Interviewer: The target is a SIMPL domain-containing protein from Rhodobacterales: MRPAWTGAAMAQGAGLAEASRTLSVGGTGRVDLAPDMAMVRIGVTHQDRVAATALRMTSDAVAAMLARLEALGVAARDMQTAGLSLTPVWRDRSGPQGQPAPWGFEASNIVNLRLRDLDALGPVLDALVTDGANRLDGVSFGLQDPDSAMDEARRLAVADARRKAALFAEAAGVRLGPVISLSETGGGMPRPQMMEMAAMRSDAVPIAAGEVGVSASVQMVFALE

The starting minibinder is: SNMTEKEKLLEEYLKVEKLANKYGVSPNTGSGMELAFRYMSIKLIKHIIATLKEEIEEAKKKQ

Here is the predicted structure of the unmutated complex.
């Protein structure tokens, strides 16, 4: 038994029984930006036969490092210590028969540093190393305002979906109606560093391009008229 | 070849980094070291490589 088609109740756009007059498209947007911030993990290690001495030397060096960073203009919010660590040190030929045996301790501490001026990266690192920093655990690059880049990617994703919808409607000989639904797909979180890491890990050895890619995806449903 | 000194050092760093990962020495040096070399002095880059090699040798002694 089929319901009668009475021209259905509603004026335009309300096709309650005939929601099948729709067009569903995906849209993607991508913004590639030069990074404007670096995240640095840099610190000190010291070894000593006495654990307390190693810890004190490391603590004093980190305090001096933080003072130097402040003098170089790095804001307190942009530096964090990861905390002291202490591990035993074993050395070959330290035992009675020349086998490895406990020798002492190694203390270390790492500062997590955000540099909002990339031109300062080299000079800051040089200064810290000159002053006694002896561990560099890593450097990564990013954006100071990732939300702004993400908002732009989202605008581009919607524009892409609208452009595709208009193209499909024209090709099919129908008119594109209003947006029925819009949803963001793919989580909406930036993943710039992962994409760059994959590209930079190829077998090529040149200095890699330093762009951060931010992308968004949407799914949109349009009425067809 | 006419590779710059930084390009030669980057080649060496990547080789040493791969070896370090094998020994668990450098579990996460960050994806940006290749880009960071643009901002660093040659002296600093050489220091970083030498330090990583020393850490690998230390790790080998524990195994």
């Amino acid at each position: 038994m089929r319901p009668a088609w009475t021209g259905a109740a509603m004026a335009q756009g309300a096709g309650l029984a005939e929601a099948s007059r729709t067009l569903s498209v995906g849209g993607t947007g991508r913004v590639d930006l030069a990074p404007d911030m670096a995240m640095v993990r840099i610190g000190v290690t010291h070894q000593d036969r006495v654990a307390a001495t190693a810890l004190r030397m490391t603590s004093d060096a980190v305090a001096a490092m933080l003072a130097r960073l402040e003098a170089l203009g790095v804001a307190a919010r942009d530096m964090q210590t990861a905390g002291l660590s202490l591990t035993p040190v074993w050395r070959d030929r330290s035992g009675p028969q020349g086998q490895p045996a406990p020798w002492g301790f190694e203390a270390s501490n790492i500062v997590n540093l955000r540099l909002r001026d990339l031109d300062a990266l080299g000079p800051v690192l040089d200064a810290l190393v000159t002053d006694g920093a002896n561990r560099l655990d890593g450097v990564s690059f990013g954006l100071q305002d990732p939300d702004s880049a993400m908002d732009e990617a989202r605008r581009l994703a919607v524009a892409d979906a609208r452009r595709k919808a208009a193209l499909f409607a024209e090709a099919a000989g129908v008119r594109l109606g209003p947006v029925i639904s819009l949803s963001e797909t793919g989580g909406g979180m930036p993943r710039p560093q992962m994409m760059e890491m994959a590209a930079m890990r190829s077998d090529a050895v040149p200095i890699a391009a330093g762009e951060v890619g931010v992308s968004a995806s949407v799914q949109m449903v349009f009425a067809l008229e | 070849s006419n590779m710059t000194e930084k390009e030669k050092l980057l080649e060496e760093y990547l080789k040493v980094e791969k070896l370090a990962n094998k020994y668990g020495v450098s579990p996460n040096t960050g994806s940006g070291m290749e880009l960071a070399f643009r901002y660093m002095s040659i002296k600093l880059i050489k220091h970083i490589i030498a330090t990583l090699k020393e850490e690998i040798e230390e790790a080998k002694k524990k195994q």

Where do they meet?

Designer: At a site built from a target helix around L118 to V129, a strand from N134 to F141, and nearby loops. Binder L35, A36 and Y39 gather around target F141. Binder M40, L44 and I48 cover target L125, V129 and L136, while binder S41 hydrogen-bonds to target D126. All structures and outcomes here are computed predictions, judged at the interface rather than measured.

Interviewer: Take E to D at position 34, L to Q at 35 and E to D at 58. What do the originals touch?

Designer: L35 rests on target F141 and G210, E34 grazes target I207 and A208, and E58 has no lasting contact. The variant underperforms badly in silico, with no reliable docking. Polar glutamine may suit the aromatic F141 poorly, though no replacement is isolated.

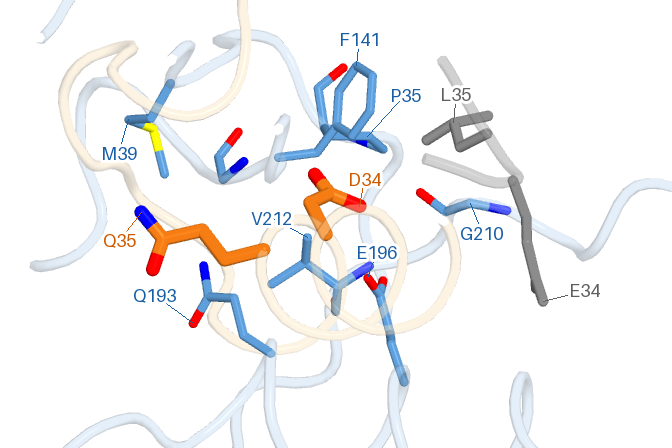
Replacements at 34 and 35, overlaid on the starting pose near target F141 and G210, with old side chains gray, new ones orange and target residues blue. The close-ups each come from a single predicted structure, whose polar contacts are dashed; the description keeps to bonds found in a majority of the models.

Interviewer: What about S to D at 41, L to Y at 44 and E to D at 58?

Designer: S41 bonds to target D126, L44 covers target L125 and V129, and E58 is free. The combination is predicted to destabilize the complex severely, leaving no dependable pose. Aspartate could repel D126, and tyrosine could crowd the helix.

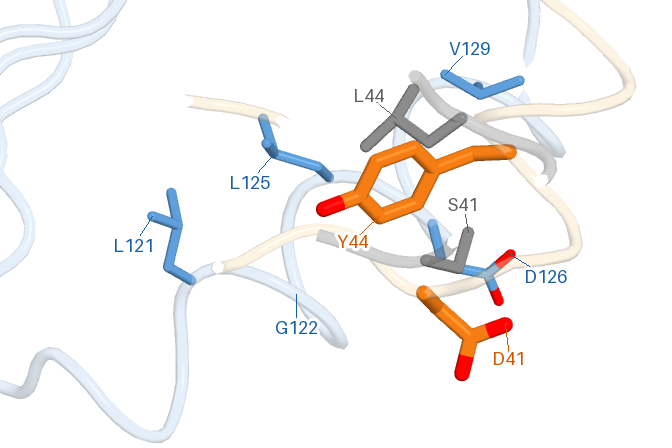
Replacements at 41 and 44 beside target L125, D126 and V129.

Interviewer: And T to A at 29 with S to W at 31?

Designer: The originals only brush target D137 and V139, respectively. This variant underperforms in silico. W31 reaches target S140 and P192, but A29 holds nothing and binder L35 loses target G210. Added bulk may disturb neighboring packing.

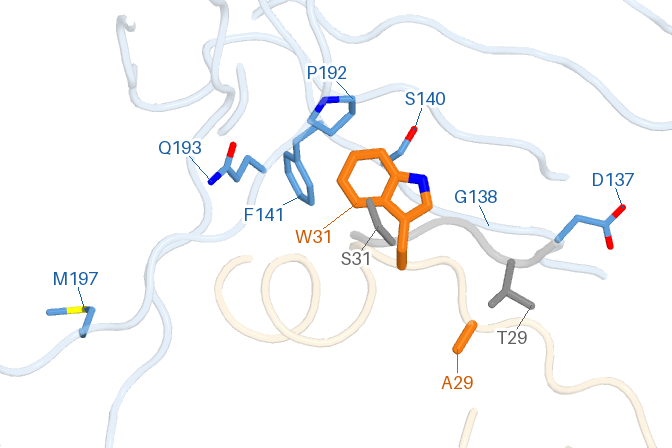
Replacements at 29 and 31 near target D137, S140 and P192.

Interviewer: Consider E to Q at 34, L to A at 35 and A to P at 36.

Designer: E34 skims target I207 and A208, while L35 and A36 both lie against target F141. Predicted stability falls sharply, and the binder's placement becomes uncertain. Alanine removes hydrophobic surface, and proline probably disrupts the binder's second helix.

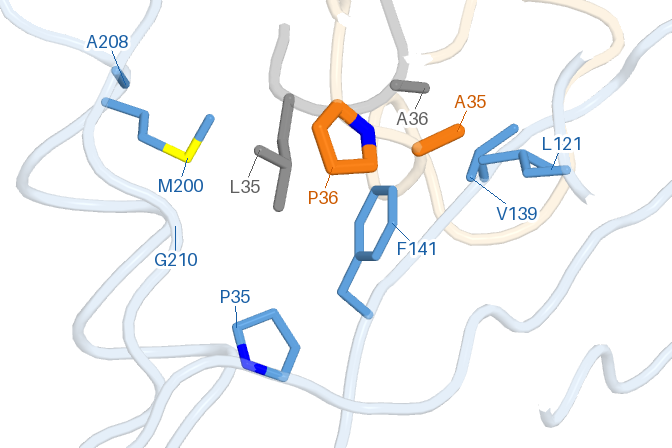
Replacements at 35 and 36, overlaid on the starting pose near target V139 and F141.

Interviewer: How about E to Y at 11, M to F at 40 and S to N at 41?

Designer: E11 has no regular partner, M40 contacts target L125, and S41 bonds to target D126. The variant falls far behind in silico, without a credible pose. The loop holding 40 and 41 may need its original side-chain shapes.

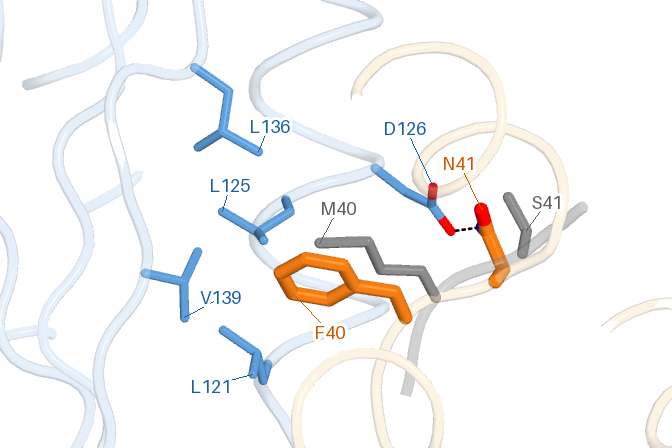
Replacements at 40 and 41 beside target L125 and D126.

Interviewer: What of G to E at 32, L to Y at 35 and T to R at 51?

Designer: G32 grazes target V139 and F141, L35 sits on target F141 and G210, and T51 is unengaged. This variant outperforms the start in silico and becomes the template, the design carried forward. In a shifted pose, Y35 lies against target P35 and F141, plausibly because a broad ring suits those cyclic side chains. E32 meets target S140 and hydrogen-bonds to the F141 backbone, and R51 bonds to the backbone of target N134. The credit cannot be divided.

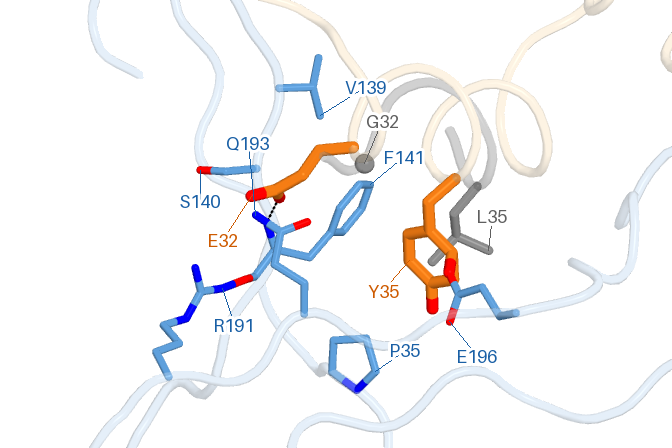
Replacements at 32 and 35 near target P35, S140 and F141.

Interviewer: Now K to Y at 6 with S to Y at 41?

Designer: K6 makes no persistent contact, and S41 bonds to target D126. Strong destabilization is predicted, with no trustworthy pose. Tyrosine keeps a hydroxyl but probably holds it too far out to replace serine's.

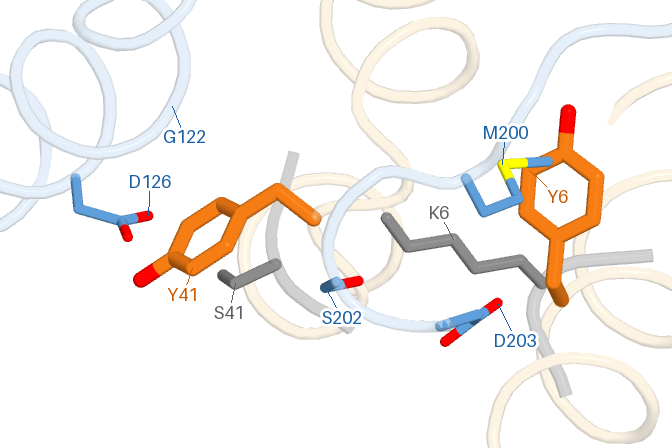
Replacements at 6 and 41, overlaid on the template's pose, with target G122, D126 and S202.

Interviewer: And S to D at 31 with M to Y at 40?

Designer: S31 is now clear of the target, while M40 leans on target L125. The pair underperforms heavily in silico and finds no settled position. A rigid ring may fit where flexible methionine sits only poorly, though the added charge could also matter.

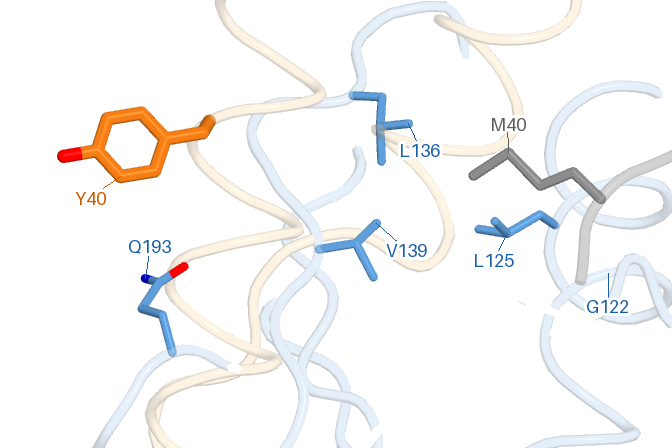
Replacement at 40, overlaid on the template's pose near target L125 and L136.

Interviewer: Suppose E to Q at 32 joins M to V at 40.

Designer: E32 contacts target S140 and the F141 backbone, and M40 meets target L125. This is predicted to destabilize the complex greatly, and docking is unreliable. Short, branched valine may not reach L125, but glutamine's share is unknown.

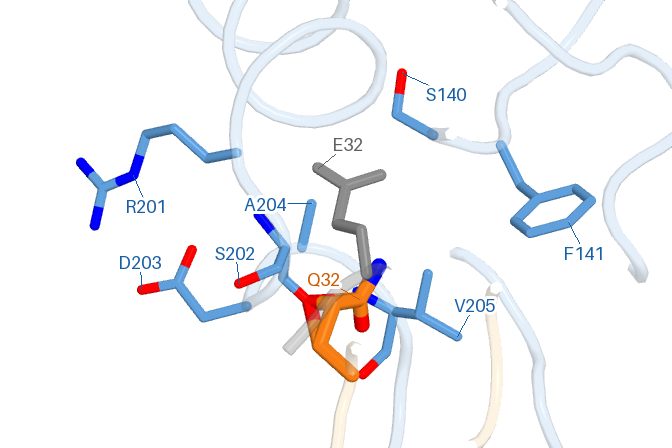
Replacement at 32 near target S140 and F141.

Interviewer: What about R to E at 38 and K to I at 62?

Designer: R38 lightly touches the target's I207 to A209 loop, and K62 grazes target W90. In silico, the variant underperforms. The pose moves, E38 loses the loop, and I62 still just brushes W90. Arginine's reach or charge may help there.

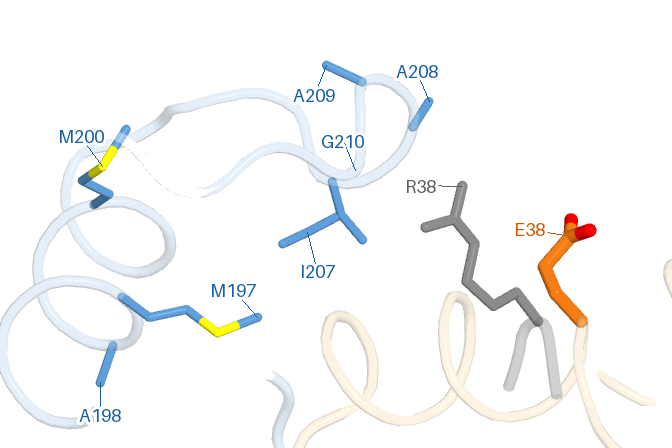
Replacement at 38 beside target I207, A208 and A209.

Interviewer: And R to E at 38 with R to A at 51?

Designer: R38 skims that loop, and R51 bonds to the target N134 backbone. The pair is predicted to destabilize the complex. The binder shifts, E38 is again unengaged, A51 only grazes N134, and binder K61 approaches the like-charged target R91. Two setbacks sharing E38 suggest it contributes, without isolating it.

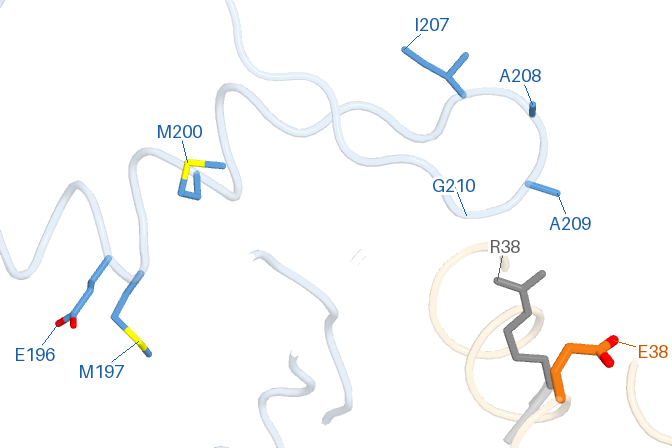
Replacement at 38 near target M200, I207 and A209.

Interviewer: Take Y to W at 35 and M to A at 40.

Designer: Y35 lies on target P35 and F141, and M40 on target L125. The variant trails the template by a wide margin in silico, with no convincing pose. Tryptophan may be oversized, or alanine may leave a gap over L125.

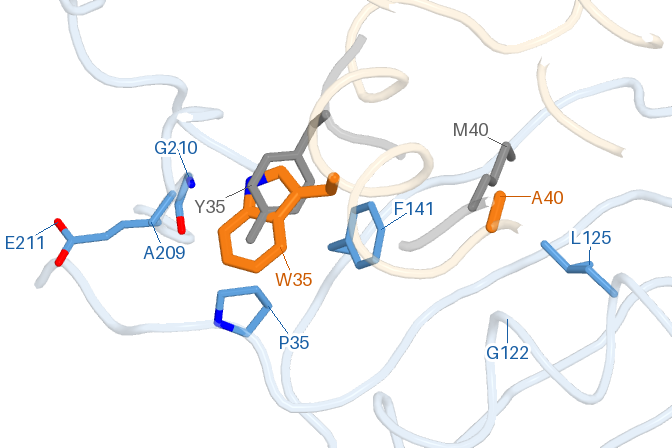
Replacements at 35 and 40 near target P35, L125 and F141.

Interviewer: How about S to V at 41 and R to M at 51?

Designer: The originals hydrogen-bond to target D126 and the N134 backbone, respectively. A large loss of stability is predicted, and the docking is unresolved. Neither new side chain can donate a hydrogen bond, which may explain it.

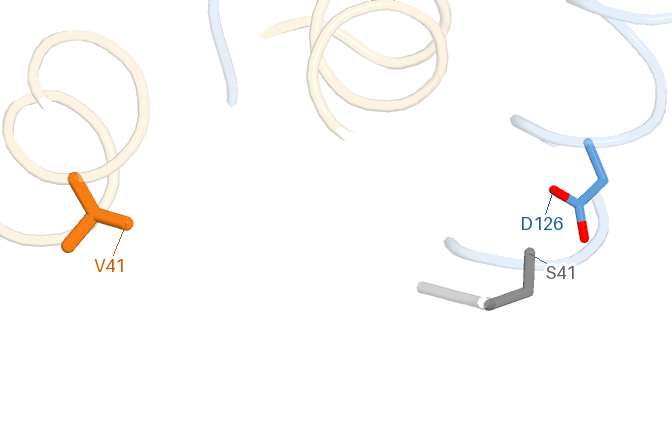
Replacement at 41, overlaid on the template's pose beside target D126.

Interviewer: And S to K at 26 with H to W at 47?

Designer: S26 has no stable contact, while H47 rests on target V129. These replacements are predicted to stabilize the complex, and both enter the template. The pose adjusts, W47 spans target V129 and N134, and binder E34 gains a hydrogen bond to the target A208 backbone. Since K26 remains unengaged, the larger ring bridging helix and strand is the likelier cause.

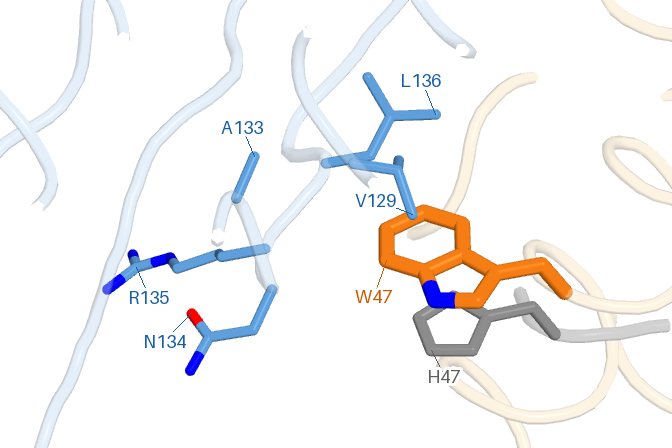
Replacement at 47 among target V129, N134 and L136.

Interviewer: What about Y to S at 35 and A to Q at 36?

Designer: Y35 now touches target P35, F141, M194, A209 and G210, and A36 adjoins F141. The variant underperforms drastically in silico and cannot be placed with confidence. Serine probably uncovers that largely nonpolar patch, while glutamine may crowd F141.

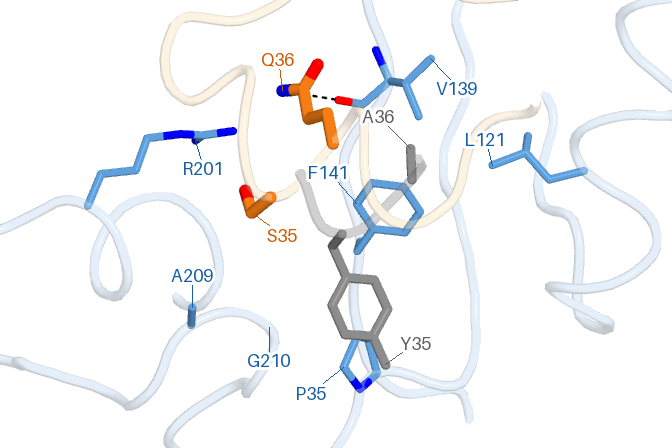
Replacements at 35 and 36 near target P35, F141 and A209.

Interviewer: Consider W to S at 47 and R to A at 51.

Designer: W47 covers target V129 and N134, which R51 now only grazes. The prediction is for major destabilization, with no firm pose. A51 appeared earlier in a milder setback, so losing the ring probably matters, although the templates differ.

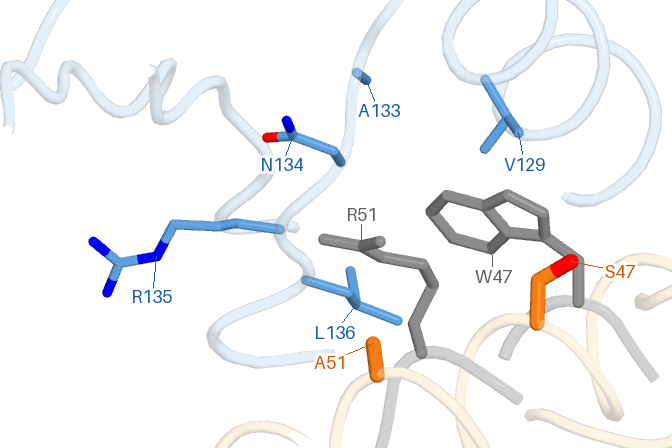
Replacements at 47 and 51 near target V129 and N134.

Interviewer: And T to S at 29 with E to V at 32?

Designer: T29 is unengaged, and E32 lies against target S140. This variant outperforms the template in silico and replaces it. V32 meets target F141 and S29 stays free, while binder E34 loses its bond to target A208. Extra nonpolar cover on F141 plausibly outweighs that loss.

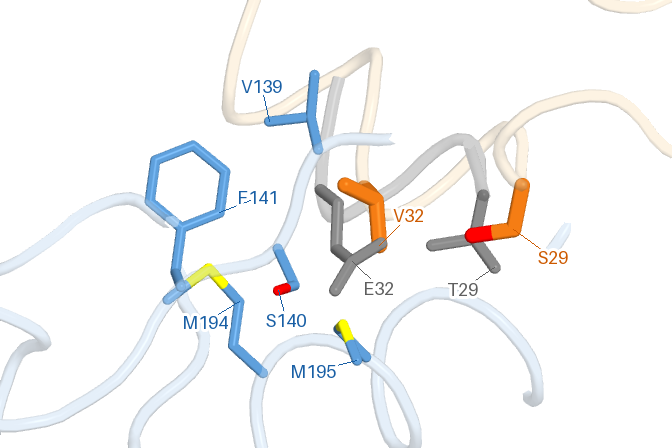
Replacements at 29 and 32 near target S140 and F141.

Interviewer: Which design is best overall?

Designer: That last variant, which far outperforms the start in silico and has a confidently predicted interface. It carries K26, S29, V32, Y35, W47 and R51: SNMTEKEKLLEEYLKVEKLANKYGVKPNSGSVMEYAFRYMSIKLIKWIIARLKEEIEEAKKKQ

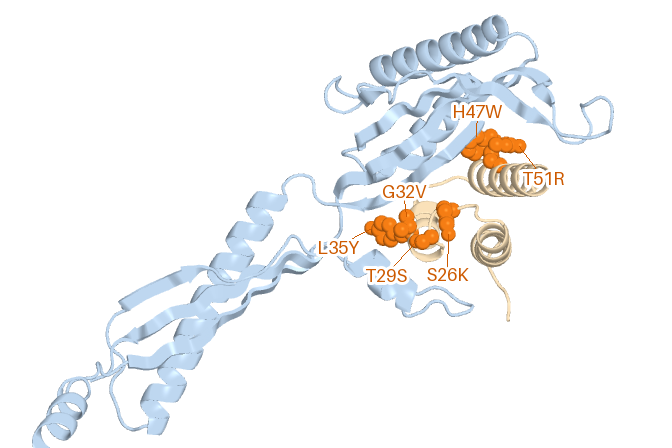
The final complex, with the target pale blue, the binder pale orange and side chains differing from the start as orange spheres.

Interviewer: So what does this target want?

Designer: The predictions favor nonpolar cover in two connected areas. Around target F141, they favor valine at binder position 32, small alanine at 36 and tyrosine at 35, which also reaches target P35. Along the target's helix and strand, binder Y39 covers L118 and L121, L44 covers L125, I48 meets L136, and a large ring at 47 spans V129 and N134 to L136. Binder N28, E34 and Y39 add hydrogen bonds to the target backbone at V139, I207 and G122.

They also favor keeping binder M40 and S41. Neither is among the final design's main contacts, yet every variant altering either does far worse, always alongside other replacements. With the same caveat, the choices to avoid are glutamine, alanine, serine or tryptophan at 35, proline or glutamine at 36, glutamate at 38 and serine at 47.